# Minibinder designs against NusB

The target was the transcription antitermination protein NusB from Planctomycetota.

Target sequence: MILEDTTSEEVVSGRAEPSTPPAAARSPSSERADTRRTGRILAMQILCQMDVRGDEAVGDLETLARESGASDAAALYAAVVLEAFRRQRRQVDQRITAESGNWALERISIVERNVIRVAVSELLGAGVPAKVAINEAIEIGKVFGGAESPRFINGVLDAVYTRVKDDVGITNGD

Starting binder: MSVKELYYELMKLSFQFLQEIEDSGDEEEEKIAEKYIKKLRELFKDAGEDQRRLLKTFIKDMEAYLKRIRRRRRRR

Backbone model:
């Protein structure tokens, strides 16, 4: 079952958005949203395998995407997220730890930890609006996490985002 | 159950597998992988044609993982 995502963009803007075509002929914007969500899930899956098998699991991305039926565009988006994480791994993990009650990352479930890593990587370096990154992580957590995962993911990411904004504003007295 | 619903359930199963592997010692990994392959094969028995195609993909992936586990253990 795919949830039809009638996102906040459609709901509250008051602007005339182009209507979505019937499900059989899915709109370009819906296809791009599906593509990016699939890419995030692929990235999360690779990160979970990296936690268990080490970084060599990154080499499995292309095979995993192909076997799951993911488009080349979804696989590309997963690679973008994984590279953003790789470049910033230490900072990403430190920010998660700081905002999760100082629990070691290993005490956070594998799904929660890696969904949050995807979102924080997007917040720090992938050019994704913060609200989108956080909402996507929560939705993925609803599907793949435990009953309390969406609340936990939301709390950590909200705090990380707030801290990231504060850090940028530290020298606002220029 | 639709194929999309099955896909999501198989992804949940995969994440449960990886969580269990992470929580285990190396000696238990093979047993855990065999357990999850068995779960997938039980689902396959009752699946419709489209569902079986998807399940074959997940079984193949899990079996490849088991082979990697077995190779690692033989170096000991």
């Amino acid at each position: 079952m795919i949830l039809e995502d009638t996102t906040s963009e459609e709901v509250v803007s008051g602007r005339a958005e182009p209507s979505t075509p019937p499900a059989a002929a899915r709109s370009p914007s819906s296809e791009r949203a599906d593509t990016r969500r699939t890419g995030r899930i692929l990235a999360m899956q690779i990160l979970c395998q990296m936690d268990v098998r080490g970084d060599e699991a990154v080499g499995d991305l292309e095979t995993l995407a192909r076997e799951s039926g993911a488009s080349d565009a979804a696989a590309l988006y997963a690679a973008v997220v994984l590279e953003a994480f790789r470049r910033q791994r230490r900072q990403v993990d430190q920010r998660i730890t700081a905002e999760s009650g100082n629990w070691a990352l290993e005490r956070i479930s594998i799904v929660e930890r890696n969904v949050i890593r995807v979102a924080v990587s997007e917040l720090l370096g992938a050019g994704v609006p913060a609200k989108v990154a956080i909402n996507e992580a929560i939705e993925i957590g609803k599907v793949f996490g435990g009953a309390e995962s969406p609340r936990f993911i939301n709390g950590v990411l909200d705090a990380v985002y707030t801290r990231v904004k504060d850090d940028v504003g530290i020298t606002n007295g220029d | 159950m639709s194929v999309k619903e099955l896909y999501y359930e198989l992804m949940k199963l995969s994440f449960q597998f990886l969580q269990e592997i992470e929580d285990s010692g190396d000696e238990e990994e093979e047993k855990i992988a065999e357990k999850y392959i068995k779960k997938l094969r039980e689902l396959f028995k009752d699946a419709g044609e489209d569902q079986r195609r998807l399940l074959k993909t997940f079984i193949k992936d899990m079996e490849a993982y088991l082979k990697r586990i077995r190779r690692r253990r033989r170096r000991r």

Every structure and effect on binding here was a computer prediction, not a measurement.

## The C-terminal part of binder helix 3

Once Y65→I was in the binder, affinity was predicted to be far higher. Tyrosine had rested against target R53, while isoleucine reached V52 as well. The pose shifted, and binder D61 gained a salt bridge to target R53. A compact hydrophobic side chain probably fitted this spot better. This design became the template.

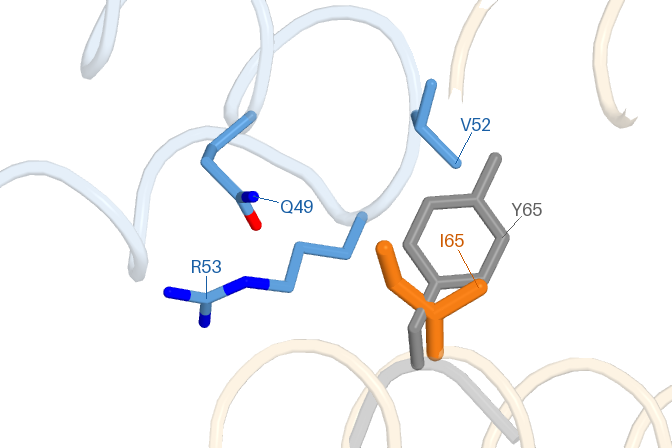
Y65→I by target Q49, V52 and R53, with the old binder laid onto the new pose (old side chain gray, new orange, target blue). Throughout, dashed lines are the polar contacts of just the one model drawn; the text counts only contacts that most of the models share.

## The face of binder helix 1

The model suggested that F15→K left affinity far lower than the template's. The phenylalanine had nestled among target M44, Q45, C48, V111 and F144. With lysine, the binder could not be placed reliably, probably because this largely nonpolar pocket suited a charge poorly.

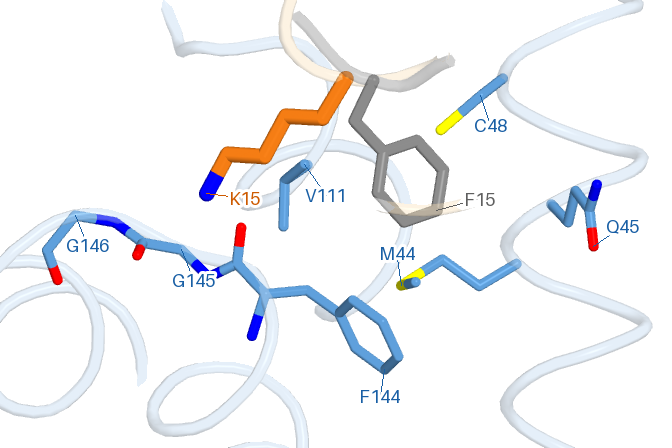
F15→K laid onto the template's pose, by target M44, Q45, C48, V111 and F144.

Predicted binding strength for the S14→Q design was higher than for the template. Serine had only grazed target Q49, whereas the longer glutamine hydrogen-bonded to target Q45. Its reach and polar tip likely explained the gain, and the change was kept.

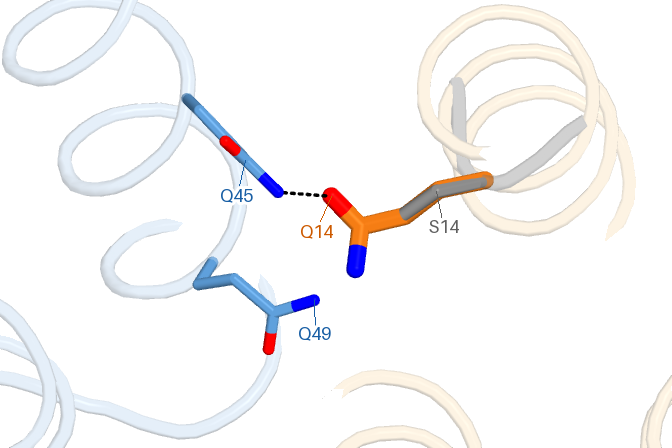
S14→Q beside target Q45 and Q49.

Next, Q19→E was examined, and it diminished predicted binding. Glutamine had touched target S109 and I110 and hydrogen-bonded to the I110 backbone. Glutamate retained the I110 interactions but lost S109. A neutral amide seemed to suit this site better than a charge, so Q19 stayed.

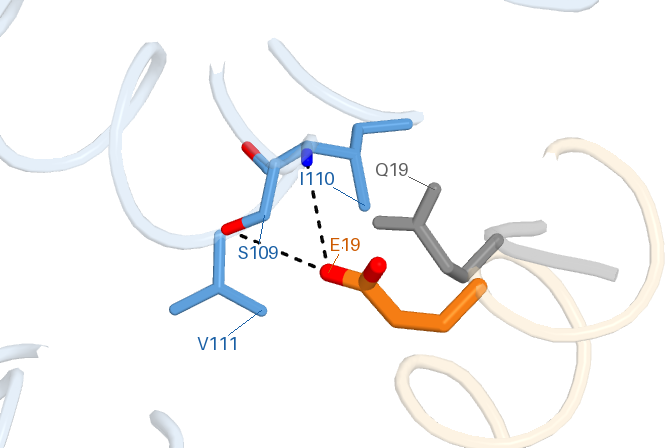
Q19→E beside target S109, I110 and V111.

With V3→W in place, affinity was expected to be lower. Both side chains met target S68, and tryptophan added a hydrogen bond to its backbone. Elsewhere, however, binder T57 and F58 lost touch with target L64. The bulky ring may have disturbed neighbouring helix 3, and it was not adopted.

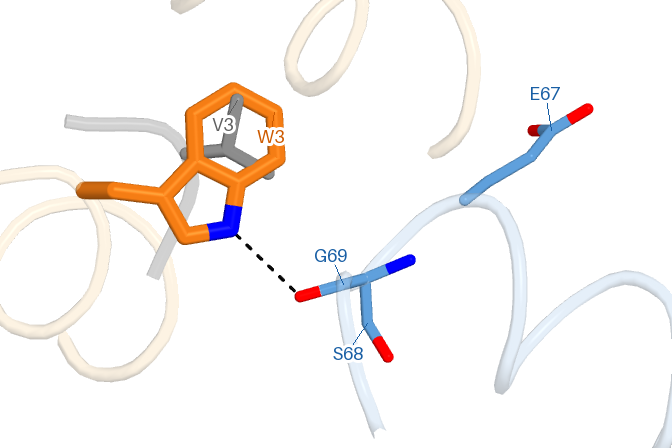
V3→W beside target E67, S68 and G69.

According to the model, E22→S left affinity lower than before. Glutamate had lain against target I110 and formed a salt bridge with R113, though close to the like-charged D51. Serine merely brushed target V52 and I110, and was probably too short to cover this edge. The template was unchanged.

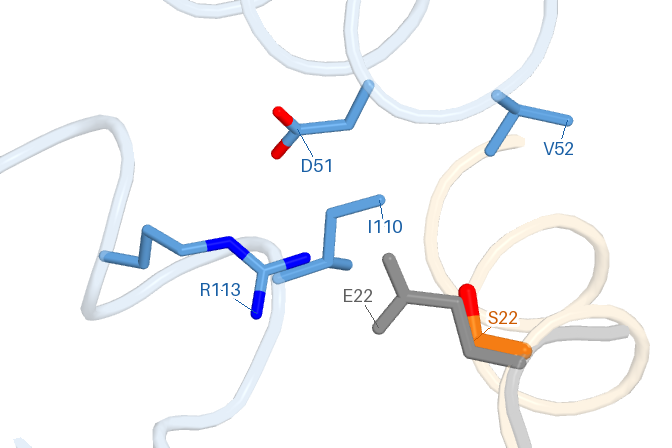
E22→S near target D51, V52, I110 and R113.

Binding of the L18→H design seemed weaker than the template's in the prediction. Leucine had sat among target C48, V52 and I110. Histidine lost C48, and next door binder Q19 lost its hydrogen bond to the target backbone. A polar ring likely matched this hydrophobic patch less well, so leucine remained.

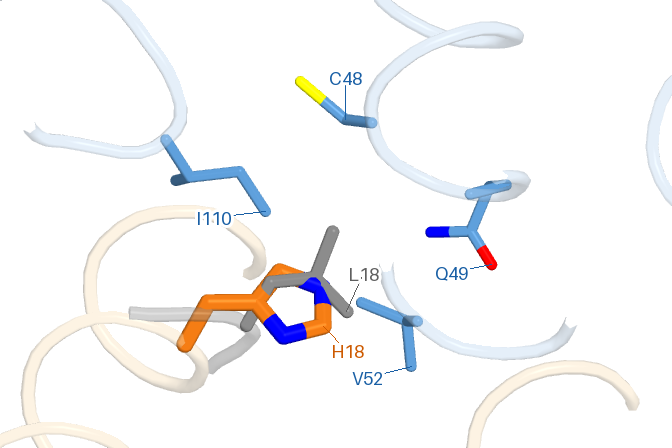
L18→H by target C48, Q49, V52 and I110.

L18→D and E22→H were examined together with L54→F in helix 3, and predicted binding was greatly diminished. The original residues had touched the target around C48, I110 and E67, respectively, but the new design had no dependable pose. Aspartate in the hydrophobic patch was a plausible culprit, although the three changes could not be separated. None was kept.

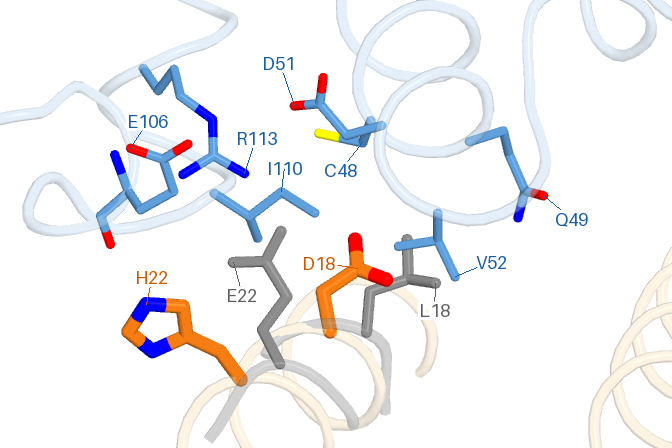
L18→D and E22→H laid onto the template's pose, near target C48, D51, V52, I110 and R113.

Once Q19→L was introduced, affinity was predicted to be far lower than the template's. Leucine still touched target I110, but lost both S109 and the backbone hydrogen bond, and binder L18 came away from target C48. Glutamate had preserved that bond and cost less, suggesting that position 19 needed a polar tip, preferably neutral.

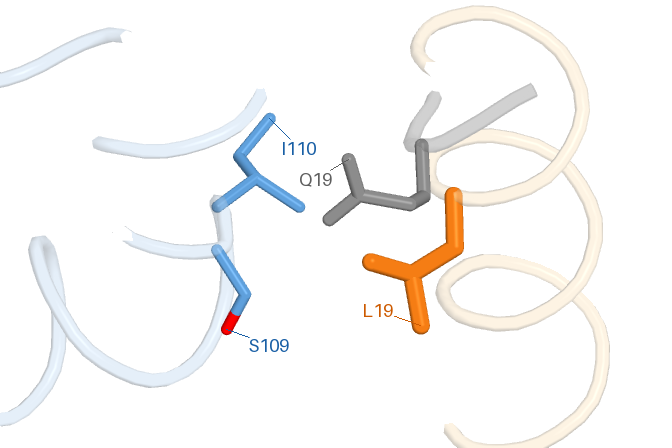
Q19→L beside target S109 and I110.

## The first half of binder helix 3

The model indicated that D61→V left affinity higher than before. Aspartate had formed a salt bridge with target R53 but also sat near the negative target D60. Valine kept the contact with target Q49, and binder Q14 gained a hydrogen bond to that same residue. Removing the repulsion may have outweighed losing the salt bridge. This became the template.

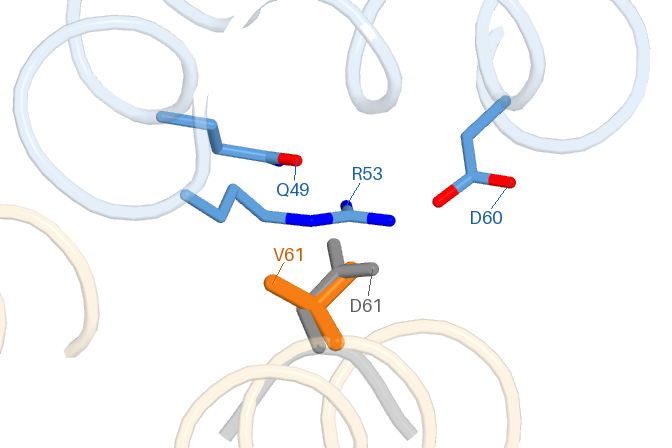
D61→V beside target Q49, R53 and D60.

Predicted binding strength for the L54→I design was about level with the template's. Leucine had leaned on target E67 and S68, while isoleucine only skimmed E67. Binder T57 meanwhile traded target L64 for E67. The site appeared to tolerate this conservative swap, but L54 was retained.

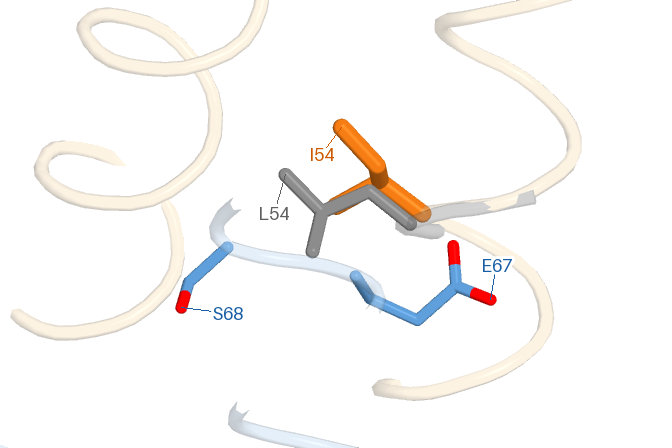
L54→I beside target E67 and S68.

K12→I in helix 1 was examined along with F58→N and V61→E, and modelled binding was sharply diminished. Isoleucine touched target F144 as lysine had. Asparagine lost the phenylalanine's contact with target L64, and glutamate gave up target Q49 and lay near the like-charged E67 in a shifted pose. Lost packing and repulsion could both have contributed, but neither was isolated. The template stood.

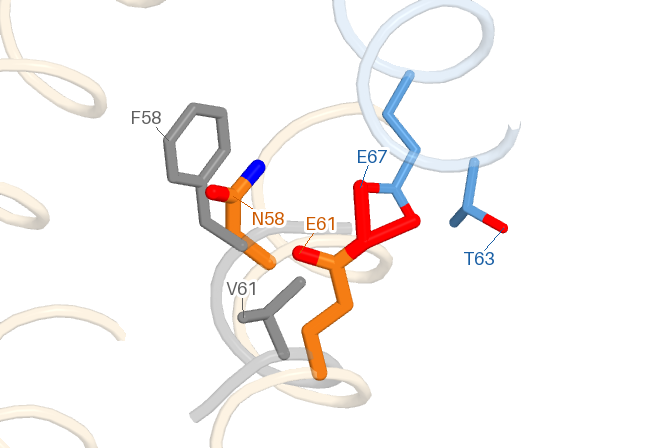
V61→E and F58→N near target T63 and E67, with the old binder laid onto the new pose.

## Both ends of binder helix 1 and their surroundings

With Y7→M, I21→F and E22→M in the sequence, affinity was computed to be lower. M7 touched target L64 and S68 but lacked the tyrosine's hydrogen bond to Q45. F21 pressed more closely on target V52 than isoleucine had, and M22 exchanged the salt bridge to target R113 for packing against D51, V52 and I110. The added packing perhaps failed to repay the lost polar interactions, though no single change could be blamed. All were dropped.

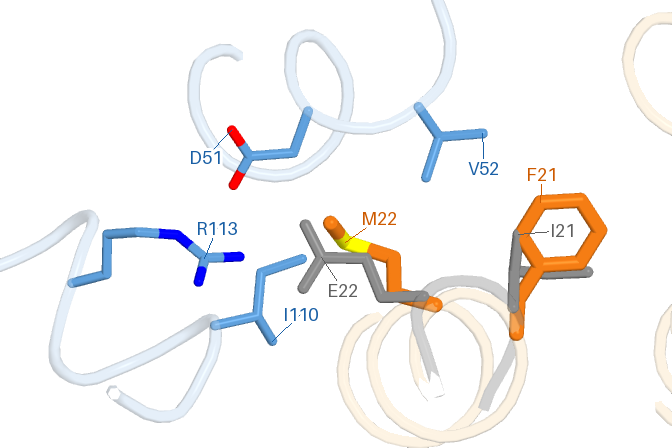
E22→M and I21→F near target D51, V52, I110 and R113.

The model suggested that M11→F left affinity far below the template's. Phenylalanine kept the methionine's contacts with target I41, Q45 and F144 and added L64. However, binder Y7 lost its hydrogen bond to target Q45, and binder Q14 lost its bond to target Q49. The rigid ring may have crowded a site that flexible methionine fitted, so M11 stayed.

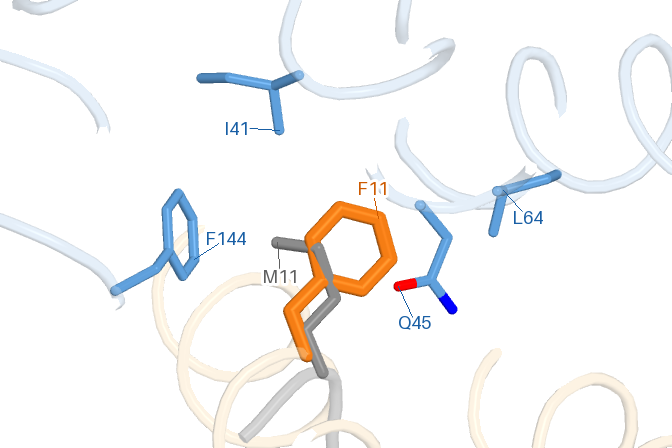
M11→F among target I41, Q45, L64 and F144.

Predicted binding for the design combining Y7→W, E22→L and T57→Y was stronger than for the template. W7 preserved the hydrogen bond to target Q45 and the contact with S68 while spreading over T38, I41 and L42. L22 lay against target D51, V52 and I110, without the salt bridge to R113. In helix 3, Y57 kept the threonine's contact with target L64 and added hydrogen bonds to Q49 and D60. Broader packing and new hydrogen bonds probably helped, but the credit belonged to the set, which was carried forward.

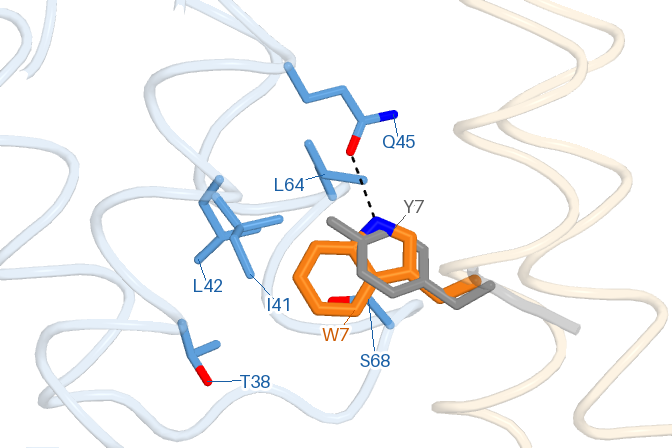
Y7→W by target T38, I41, L42, Q45, L64 and S68.

## The complete interface

That last design was the best overall, carrying Y7→W, S14→Q, E22→L, T57→Y, D61→V and Y65→I. It was predicted to bind far better than the starting binder, with a confidently modelled interface.

Final binder: MSVKELWYELMKLQFQFLQEILDSGDEEEEKIAEKYIKKLRELFKDAGEDQRRLLKYFIKVMEAILKRIRRRRRRR

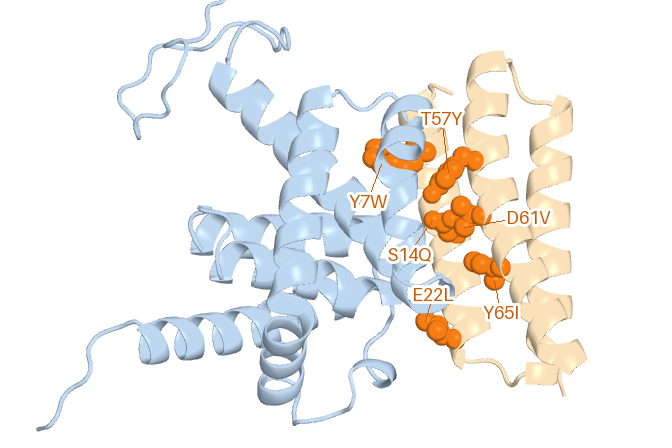
The final complex, with the target pale blue, the binder pale orange and the side chains that differ from the start as orange spheres.

The predictions favored a hydrophobic core on binder helix 1: flexible M11 by target I41 and F144, aromatic F15 in the pocket around target M44, C48 and V111, and aliphatic L18 against target C48, V52 and I110. Around it they favored neutral hydrogen-bonding side chains, with binder Q14 reaching target Q45 and Q49, and binder Q19 meeting the target's I110 backbone. On helix 3 they favored compact nonpolar residues at 61 and 65, facing target Q49, V52 and R53. Binder W7, L22 and Y57 were supported only as a group, but showed that the salt bridge from position 22 could be given up.

The predictions disfavored lysine at binder position 15, histidine at 18, bulky rings at 3 and 11, serine at 22, and glutamate or leucine at 19. Acidic residues at 61 also looked worth avoiding, given the nearby target D60 and E67.